User: My target is a ferredoxin from Myxococcia, possibly just one domain of the protein, and I have an 81-residue minibinder for it.

Target: MPEWIFYANSSDLAEGGSLCRKFEDEEIAVFRVEGNVYAIENQCPHMGAPLSEGTLEGTTVLCPWHNARFNLHVGSVTSKINCRAALIYTIREVDGVIELEWPPKRRRPRNSH

Starting binder: SNDYYSDEEYLELTKEDIKQYKLMLEEYKNSPLNEEAEEAYQEYVDAYERNKAKGKVDVKEMRRLKMKFHDIIWEAHRLAQ

Modelled complex:
Amino acid sequence: MPEWIFYANSSDLAEGGSLCRKFEDEEIAVFRVEGNVYAIENQCPHMGAPLSEGTLEGTTVLCPWHNARFNLHVGSVTSKINCRAALIYTIREVDGVIELEWPPKRRRPRNSH
Amino acid sequence: SNDYYSDEEYLELTKEDIKQYKLMLEEYKNSPLNEEAEEAYQEYVDAYERNKAKGKVDVKEMRRLKMKFHDIIWEAHRLAQ
Repeated sequence: MPEWIFYANSSDLAEGGSLCRKFEDEEIAVFRVEGNVYAIENQCPHMGAPLSEGTLEGTTVLCPWHNARFNLHVGSVTSKINCRAALIYTIREVDGVIELEWPPKRRRPRNSH
Repeated sequence: SNDYYSDEEYLELTKEDIKQYKLMLEEYKNSPLNEEAEEAYQEYVDAYERNKAKGKVDVKEMRRLKMKFHDIIWEAHRLAQ
């Protein structure tokens, strides 16, 4: 059953900054872009680079090793690099606290047979 | 623990990861950590095959094995710089 768990204090994450935290062997990067927070797996699907060390261009994070580009809303690859989409996590900011929905929830297939 | 991802979704994700991990192994084939990376890769593949055969994914084990493999890759990258 997913719950909201503590990720960080809002004051720990400046505009244009990033954080990285590990939860149950999952490493999760969080970015602040135009006041909003976004959570993505930290291990780049392309070659494993730490996305928290990447550069931000709007709501796109650029992987530091090979410049694979990932959309922070949906995790889709927006560069020509061929790899799977990055896992996106549900995150919220309430009363000065950044909270992660854990365990992660993904859109289920419309038909599961 | 209760996960919202289906076993089928996790199998596909881990299958796609195996493809990329194989490319990561090729990238670091000359690393002093190559043998360690190959062993971690095989451990991940073996777990994937067990999950596939059962039709049920041990998500916590797969996360642990993924992290183990990526820790080796991160160190191999650091040493290559």

What does the site look like?

Reply: The target offers an acidic stretch from E24 to E27, a loop running from N42 to P50, an exposed W65, and basic patches at R84 and K105–R106. The binder meets these with helices 1 and 3 and its N-terminal loop. All structures and outcomes here are computed, with no experiment behind them.

User: Would swapping the starting binder for the N2S, S6D, E38K variant improve binding?

Reply: No, a large setback is predicted, with no reliable pose. Binder N2 and S6 in the N-terminal loop and E38 in helix 2 have no lasting target contacts, so the interface doesn't explain it.

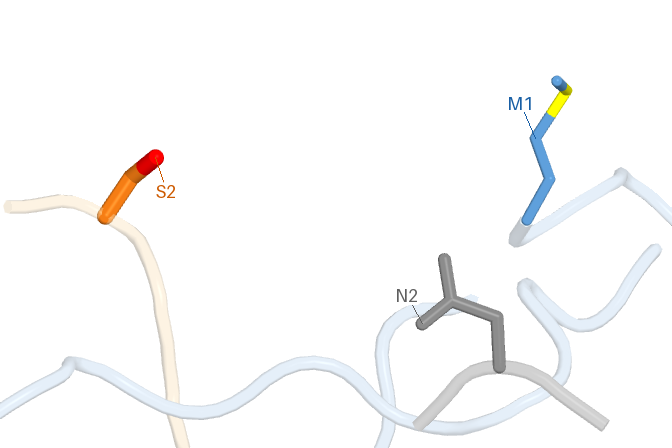
N2S overlaid on the earlier pose near target M1, with the old side chain gray, the new one orange and the target blue. Only one of the repeated predictions is pictured each time, with dashes for its possible hydrogen bonds; the text counts only contacts that most of the models share.

User: Is Y5F, Q20R, R63K an improvement over the best design so far?

Reply: No, it's predicted to be a long step backward, and its placement is uncertain. Originally, binder Y5 rests on target R106, Q20 hydrogen-bonds to the target's H46 backbone, and R63 lies against target D25 and E26. Arginine may be too long for that backbone bond, but any of these mutations could be responsible.

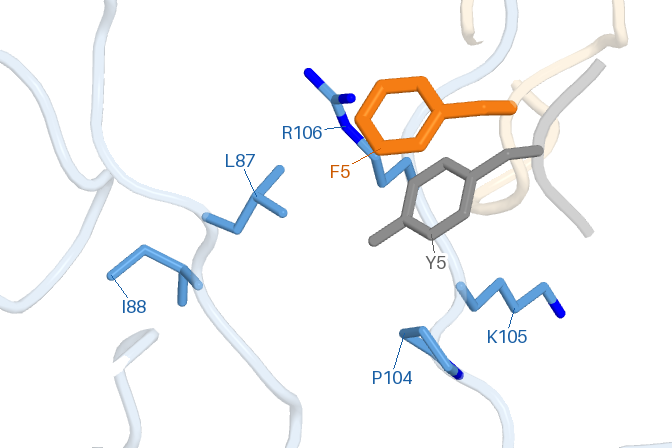
Y5F overlaid on the earlier pose, near target L87, K105 and R106.

User: Is D3L, E8T, M67R neutral as far as binding goes?

Reply: No, it's predicted to be very detrimental, leaving no dependable pose. Binder D3 and E8 make no steady contacts, while M67 in helix 3 lies across target K22 and D25–E27. Arginine seems suited to those acids, so the contacts offer no clear cause.

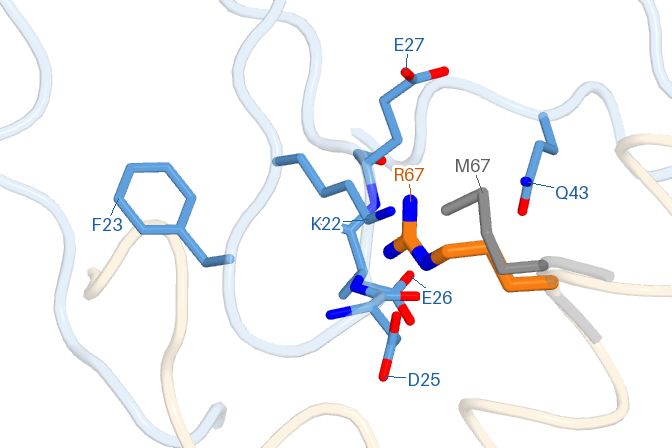
M67R overlaid on the earlier pose, near target K22 and D25–E27.

User: Does Y5A with L13P weaken binding?

Reply: Yes, sharply in the prediction, and the candidate finds no convincing position. Alanine removes the ring that meets target R106. Proline replaces a leucine resting on target L87 and probably disrupts helix 1 too.

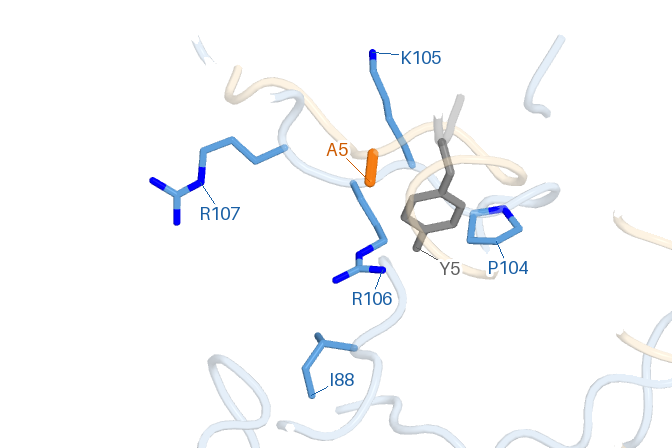
Y5A overlaid on the earlier pose, near target P104–R107.

User: Would switching to Y5K, M24L give a better binder?

Reply: No, it's a major predicted setback, with the pose unresolved. Lysine brings a positive charge toward target R106, which may repel it. Leucine keeps binder position 24 hydrophobic but changes the shape facing target M47. Their effects can't be separated.

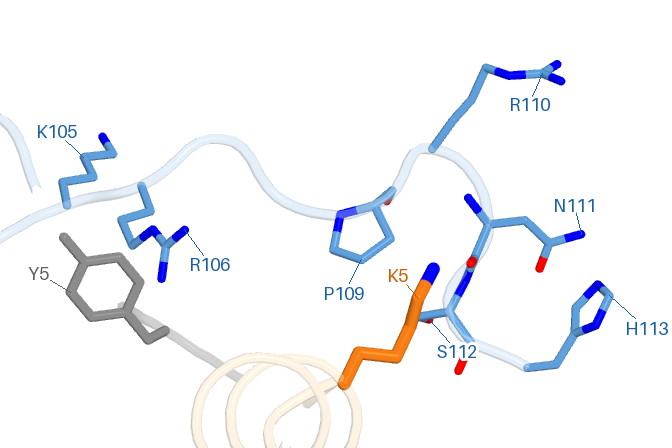
Y5K overlaid on the earlier pose, near target K105, R106 and P109.

User: Does M24E, E27Y, R64K improve on the best design so far?

Reply: No, the prediction is far worse and gives no trustworthy pose. Binder M24 and E27 both lie against target M47, and binder R64 against target D25. A new charge and a bulky ring may fit poorly around that methionine.

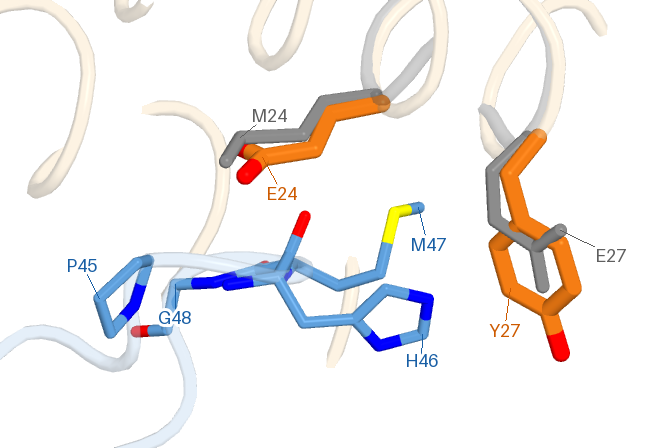
M24E and E27Y overlaid on the earlier pose, near target P45–G48.

User: Is Y4L, M67R, W74R a neutral change?

Reply: No, it's predicted to be beneficial, and becomes the best design so far. Binder M67 and W74 only leaned on target E27, whereas both arginines form salt bridges with it. R67 also hydrogen-bonds to target Q43. R74 keeps tryptophan's bond to the target's G48 backbone and its packing on P50 and W65. Binder L4 reaches target R106 as well as K105, and binder Q20 settles against target H46.

Charge pairing plausibly drives the gain, though no mutation is isolated. M67R also appeared in a candidate that fared badly, so its partners matter.

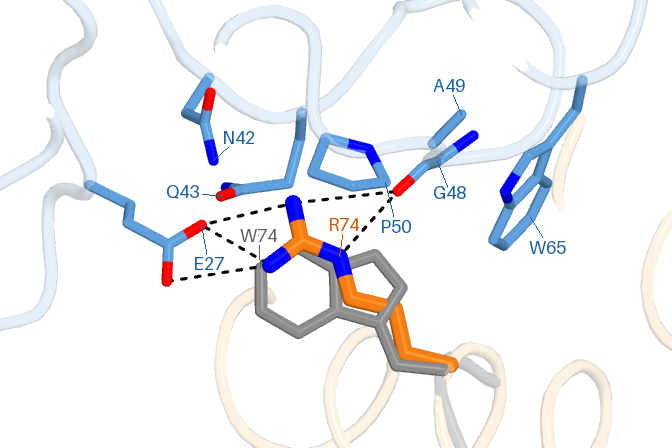
W74R with target E27, Q43, G48, P50 and W65.

User: Does N2S with Q20F weaken binding?

Reply: Yes, the predicted loss is large, with no settled pose. Binder N2 only grazes target K105, but Q20 both packs on target H46 and bonds to its backbone, a bond phenylalanine's side chain cannot make. That is a plausible cause, although N2S was in an earlier poor candidate too.

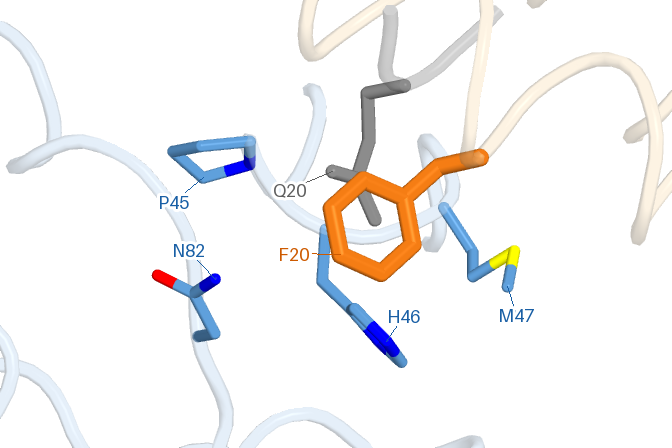
Q20F near target P45, H46, M47 and N82.

User: Would L23F, M24Y be a better choice than the best design so far?

Reply: No, it's a large predicted setback. Binder position 23 just brushes target M47 either way. Y24 keeps methionine's packing on M47, adds target H46, and hydrogen-bonds to the target backbone from P45 to G48. These contacts don't explain the loss, and they show that a busier interface need not fare better.

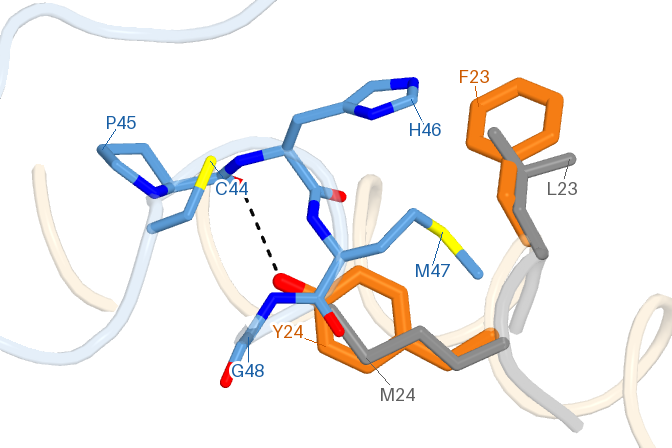
M24Y and L23F beside target C44–G48.

User: Is D17K, K66R an improvement?

Reply: No, it's a big step backward in the prediction, which can't place the binder reliably. Binder D17 in helix 1 forms a salt bridge with target R84, and lysine would turn that attraction into repulsion. Binder K66 pairs with target E41 but also sits near R84, so a larger cation there may add to the trouble.

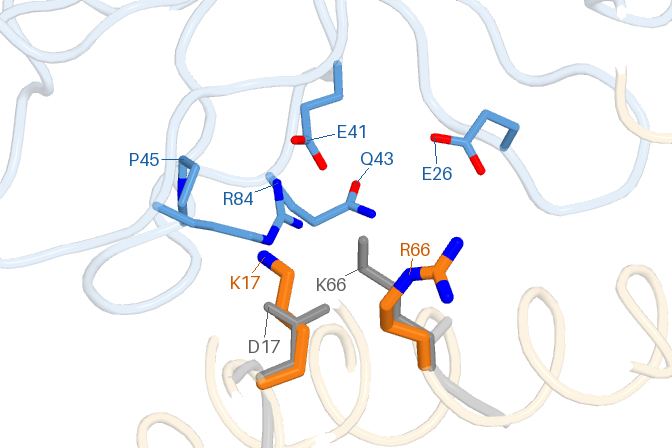
K66R and D17K overlaid on the earlier pose, near target E41 and R84.

User: Is S6D with D7E neutral for binding?

Reply: No, it's predicted to help, and this candidate is now the best design so far. Neither position, where the binder's loop enters helix 1, holds a steady target contact before or after. Elsewhere, binder R63 gains a salt bridge with target E24, and R67 packs against target E27. The effect looks indirect: aspartate may cap the helix, or its charge may suit the target's basic tail. S6D's earlier poor showing came with different partners.

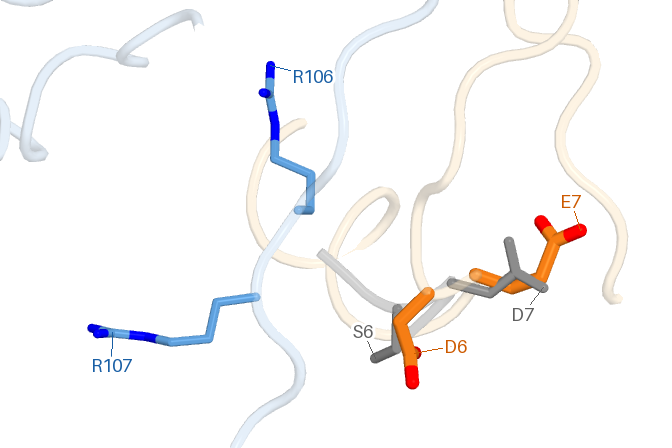
S6D and D7E near target R106 and R107.

User: Does L4A, M24V, H70L weaken binding?

Reply: No, predicted binding looks about the same, so the mutations aren't kept. Binder position 4 only skims the target near P104 as either residue. V24 still meets target M47, and L70 takes over histidine's packing on target Q43. Binder I73 gains contact with target W65, and R74 bonds to the target's N42 backbone. Preserved packing may be why this set is tolerated.

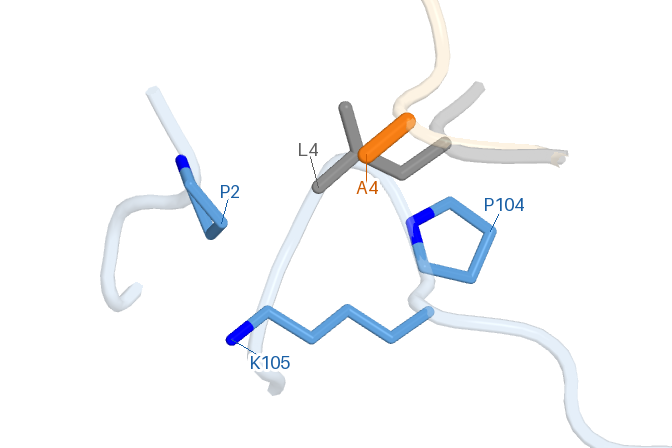
L4A near target P2, P104 and K105.

User: Would swapping in D3N, R74Y improve binding?

Reply: No, it's a predicted setback. Binder position 3 stays marginal, near target P104. Y74 still rests on target P50 and W65, but loses arginine's salt bridge to target E27 and its hydrogen bonds to Q43 and the G48 backbone. This suggests that packing is only part of the job at binder position 74.

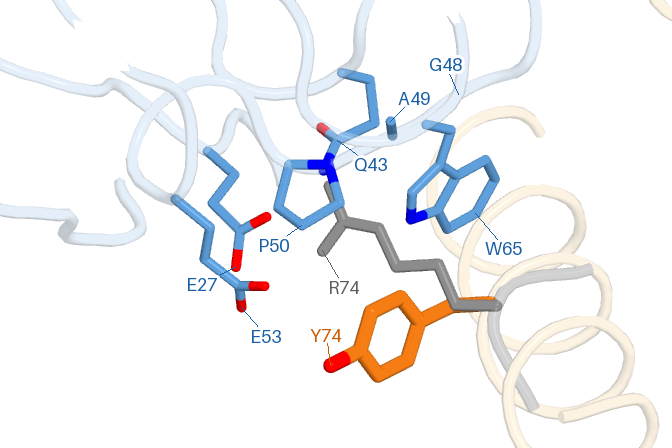
R74Y with target E27, Q43, G48, P50 and W65.

User: Is Y5H, K60R, H77Q better than the best design so far?

Reply: No, it's predicted to be much worse, with no credible pose. Binder Y5 lies on target R106, K60 hardly reaches target E24, and H77 in helix 3 both packs on and hydrogen-bonds to target W65. Shrinking one ring and removing the other could weaken both ends of the interface.

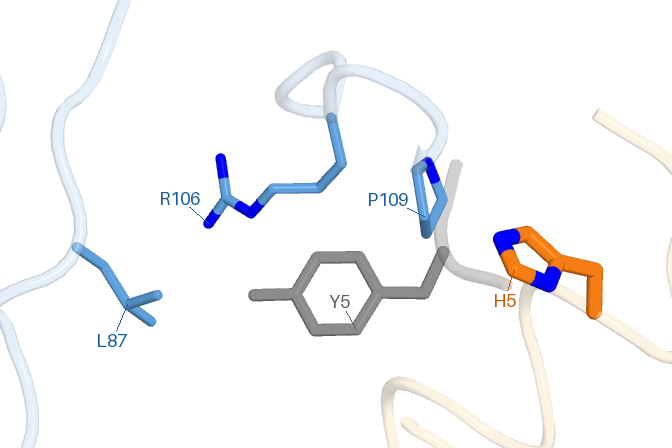
Y5H overlaid on the earlier pose, near target L87, R106 and P109.

User: Is L4M, Q20S, H77V a neutral change?

Reply: No, it's strongly detrimental in the prediction. Binder M4 gains a backbone-to-backbone bond with target R106, but the shorter S20 bonds to the target's P45 backbone instead of H46. V77 touches target W65 without histidine's hydrogen bond. Binder R67 loses target D25 and Q43 and nears the like-charged K22, while binder R74 leaves target P50. The disturbance seems to spread to the central arginines.

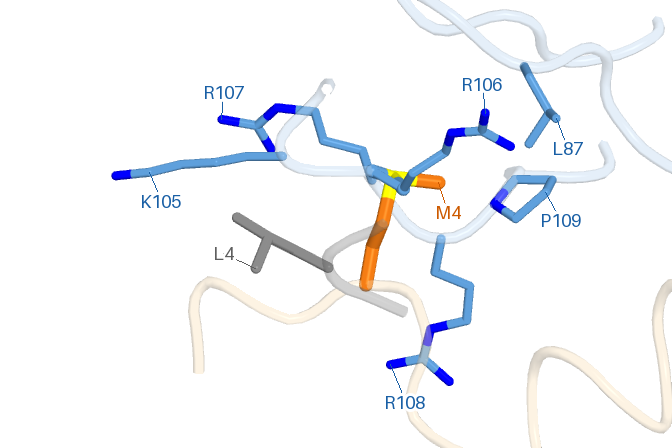
L4M near target K105–P109, with the old binder overlaid on the new pose.

User: Does M24I, E27Q, R74L weaken binding?

Reply: Yes, the predicted drop is large. Binder I24 and Q27 both stay against target M47. L74, however, keeps only target W65, giving up E27, Q43, G48 and P50, and binder R67 loses its bond to Q43. As with tyrosine at position 74, the missing polar network is the likeliest cause, though other mutations again come along.

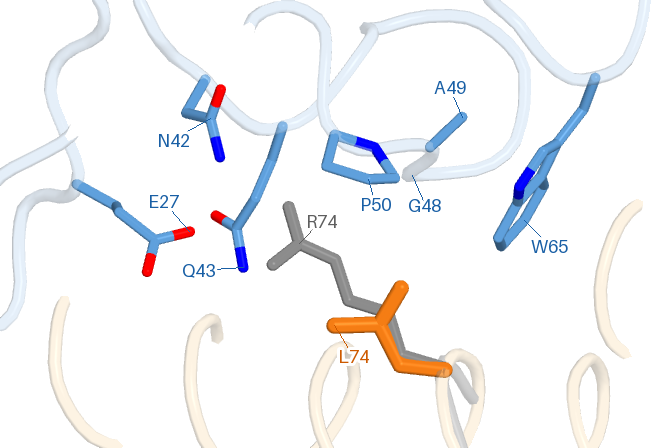
R74L with target E27, Q43, G48, P50 and W65.

User: Which design is best overall?

Reply: The one carrying Y4L, S6D, D7E, M67R and W74R. It is predicted to be far better than the start, with a confidently modelled interface.

Final binder: SNDLYDEEEYLELTKEDIKQYKLMLEEYKNSPLNEEAEEAYQEYVDAYERNKAKGKVDVKEMRRLKRKFHDIIREAHRLAQ

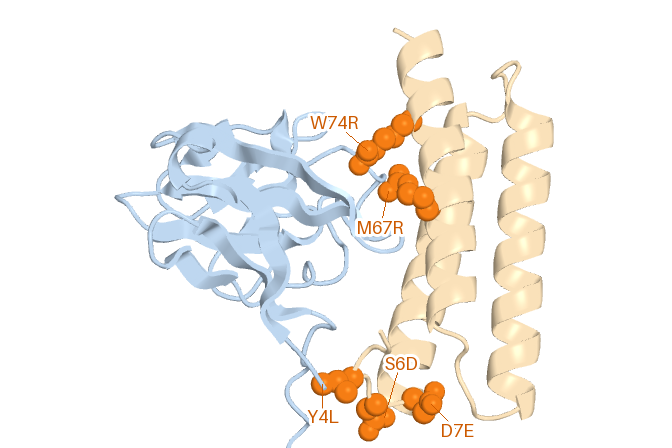
The final complex, with the target pale blue, the binder pale orange and the mutated side chains as orange spheres.

User: What does this target want from a binder?

Reply: The predictions favor long, positive side chains along helix 3. Binder R67 and R74 converge on target E27 and Q43, with R74 also reaching G48, P50 and W65. Binder R63 pairs with target E24 and E26, K66 with target E41, and H77 supplies a ring and a hydrogen bond at target W65.

On helix 1, they favor an acid at 17 facing target R84, glutamine at 20 for the target's H46 backbone, leucine at 13 against target L87, and methionine or perhaps valine at 24 against target M47. Near the binder's N-terminus, they favor tyrosine at 5 on target R106 and the acidic pair D6 and E7. Binder positions 4 and 70 appear more forgiving.

They disfavor tyrosine or leucine in place of binder R74, a positive charge at 17, proline within helix 1, and replacing Y5, Q20 or H77. Every candidate combines mutations, so each single-position preference remains an inference.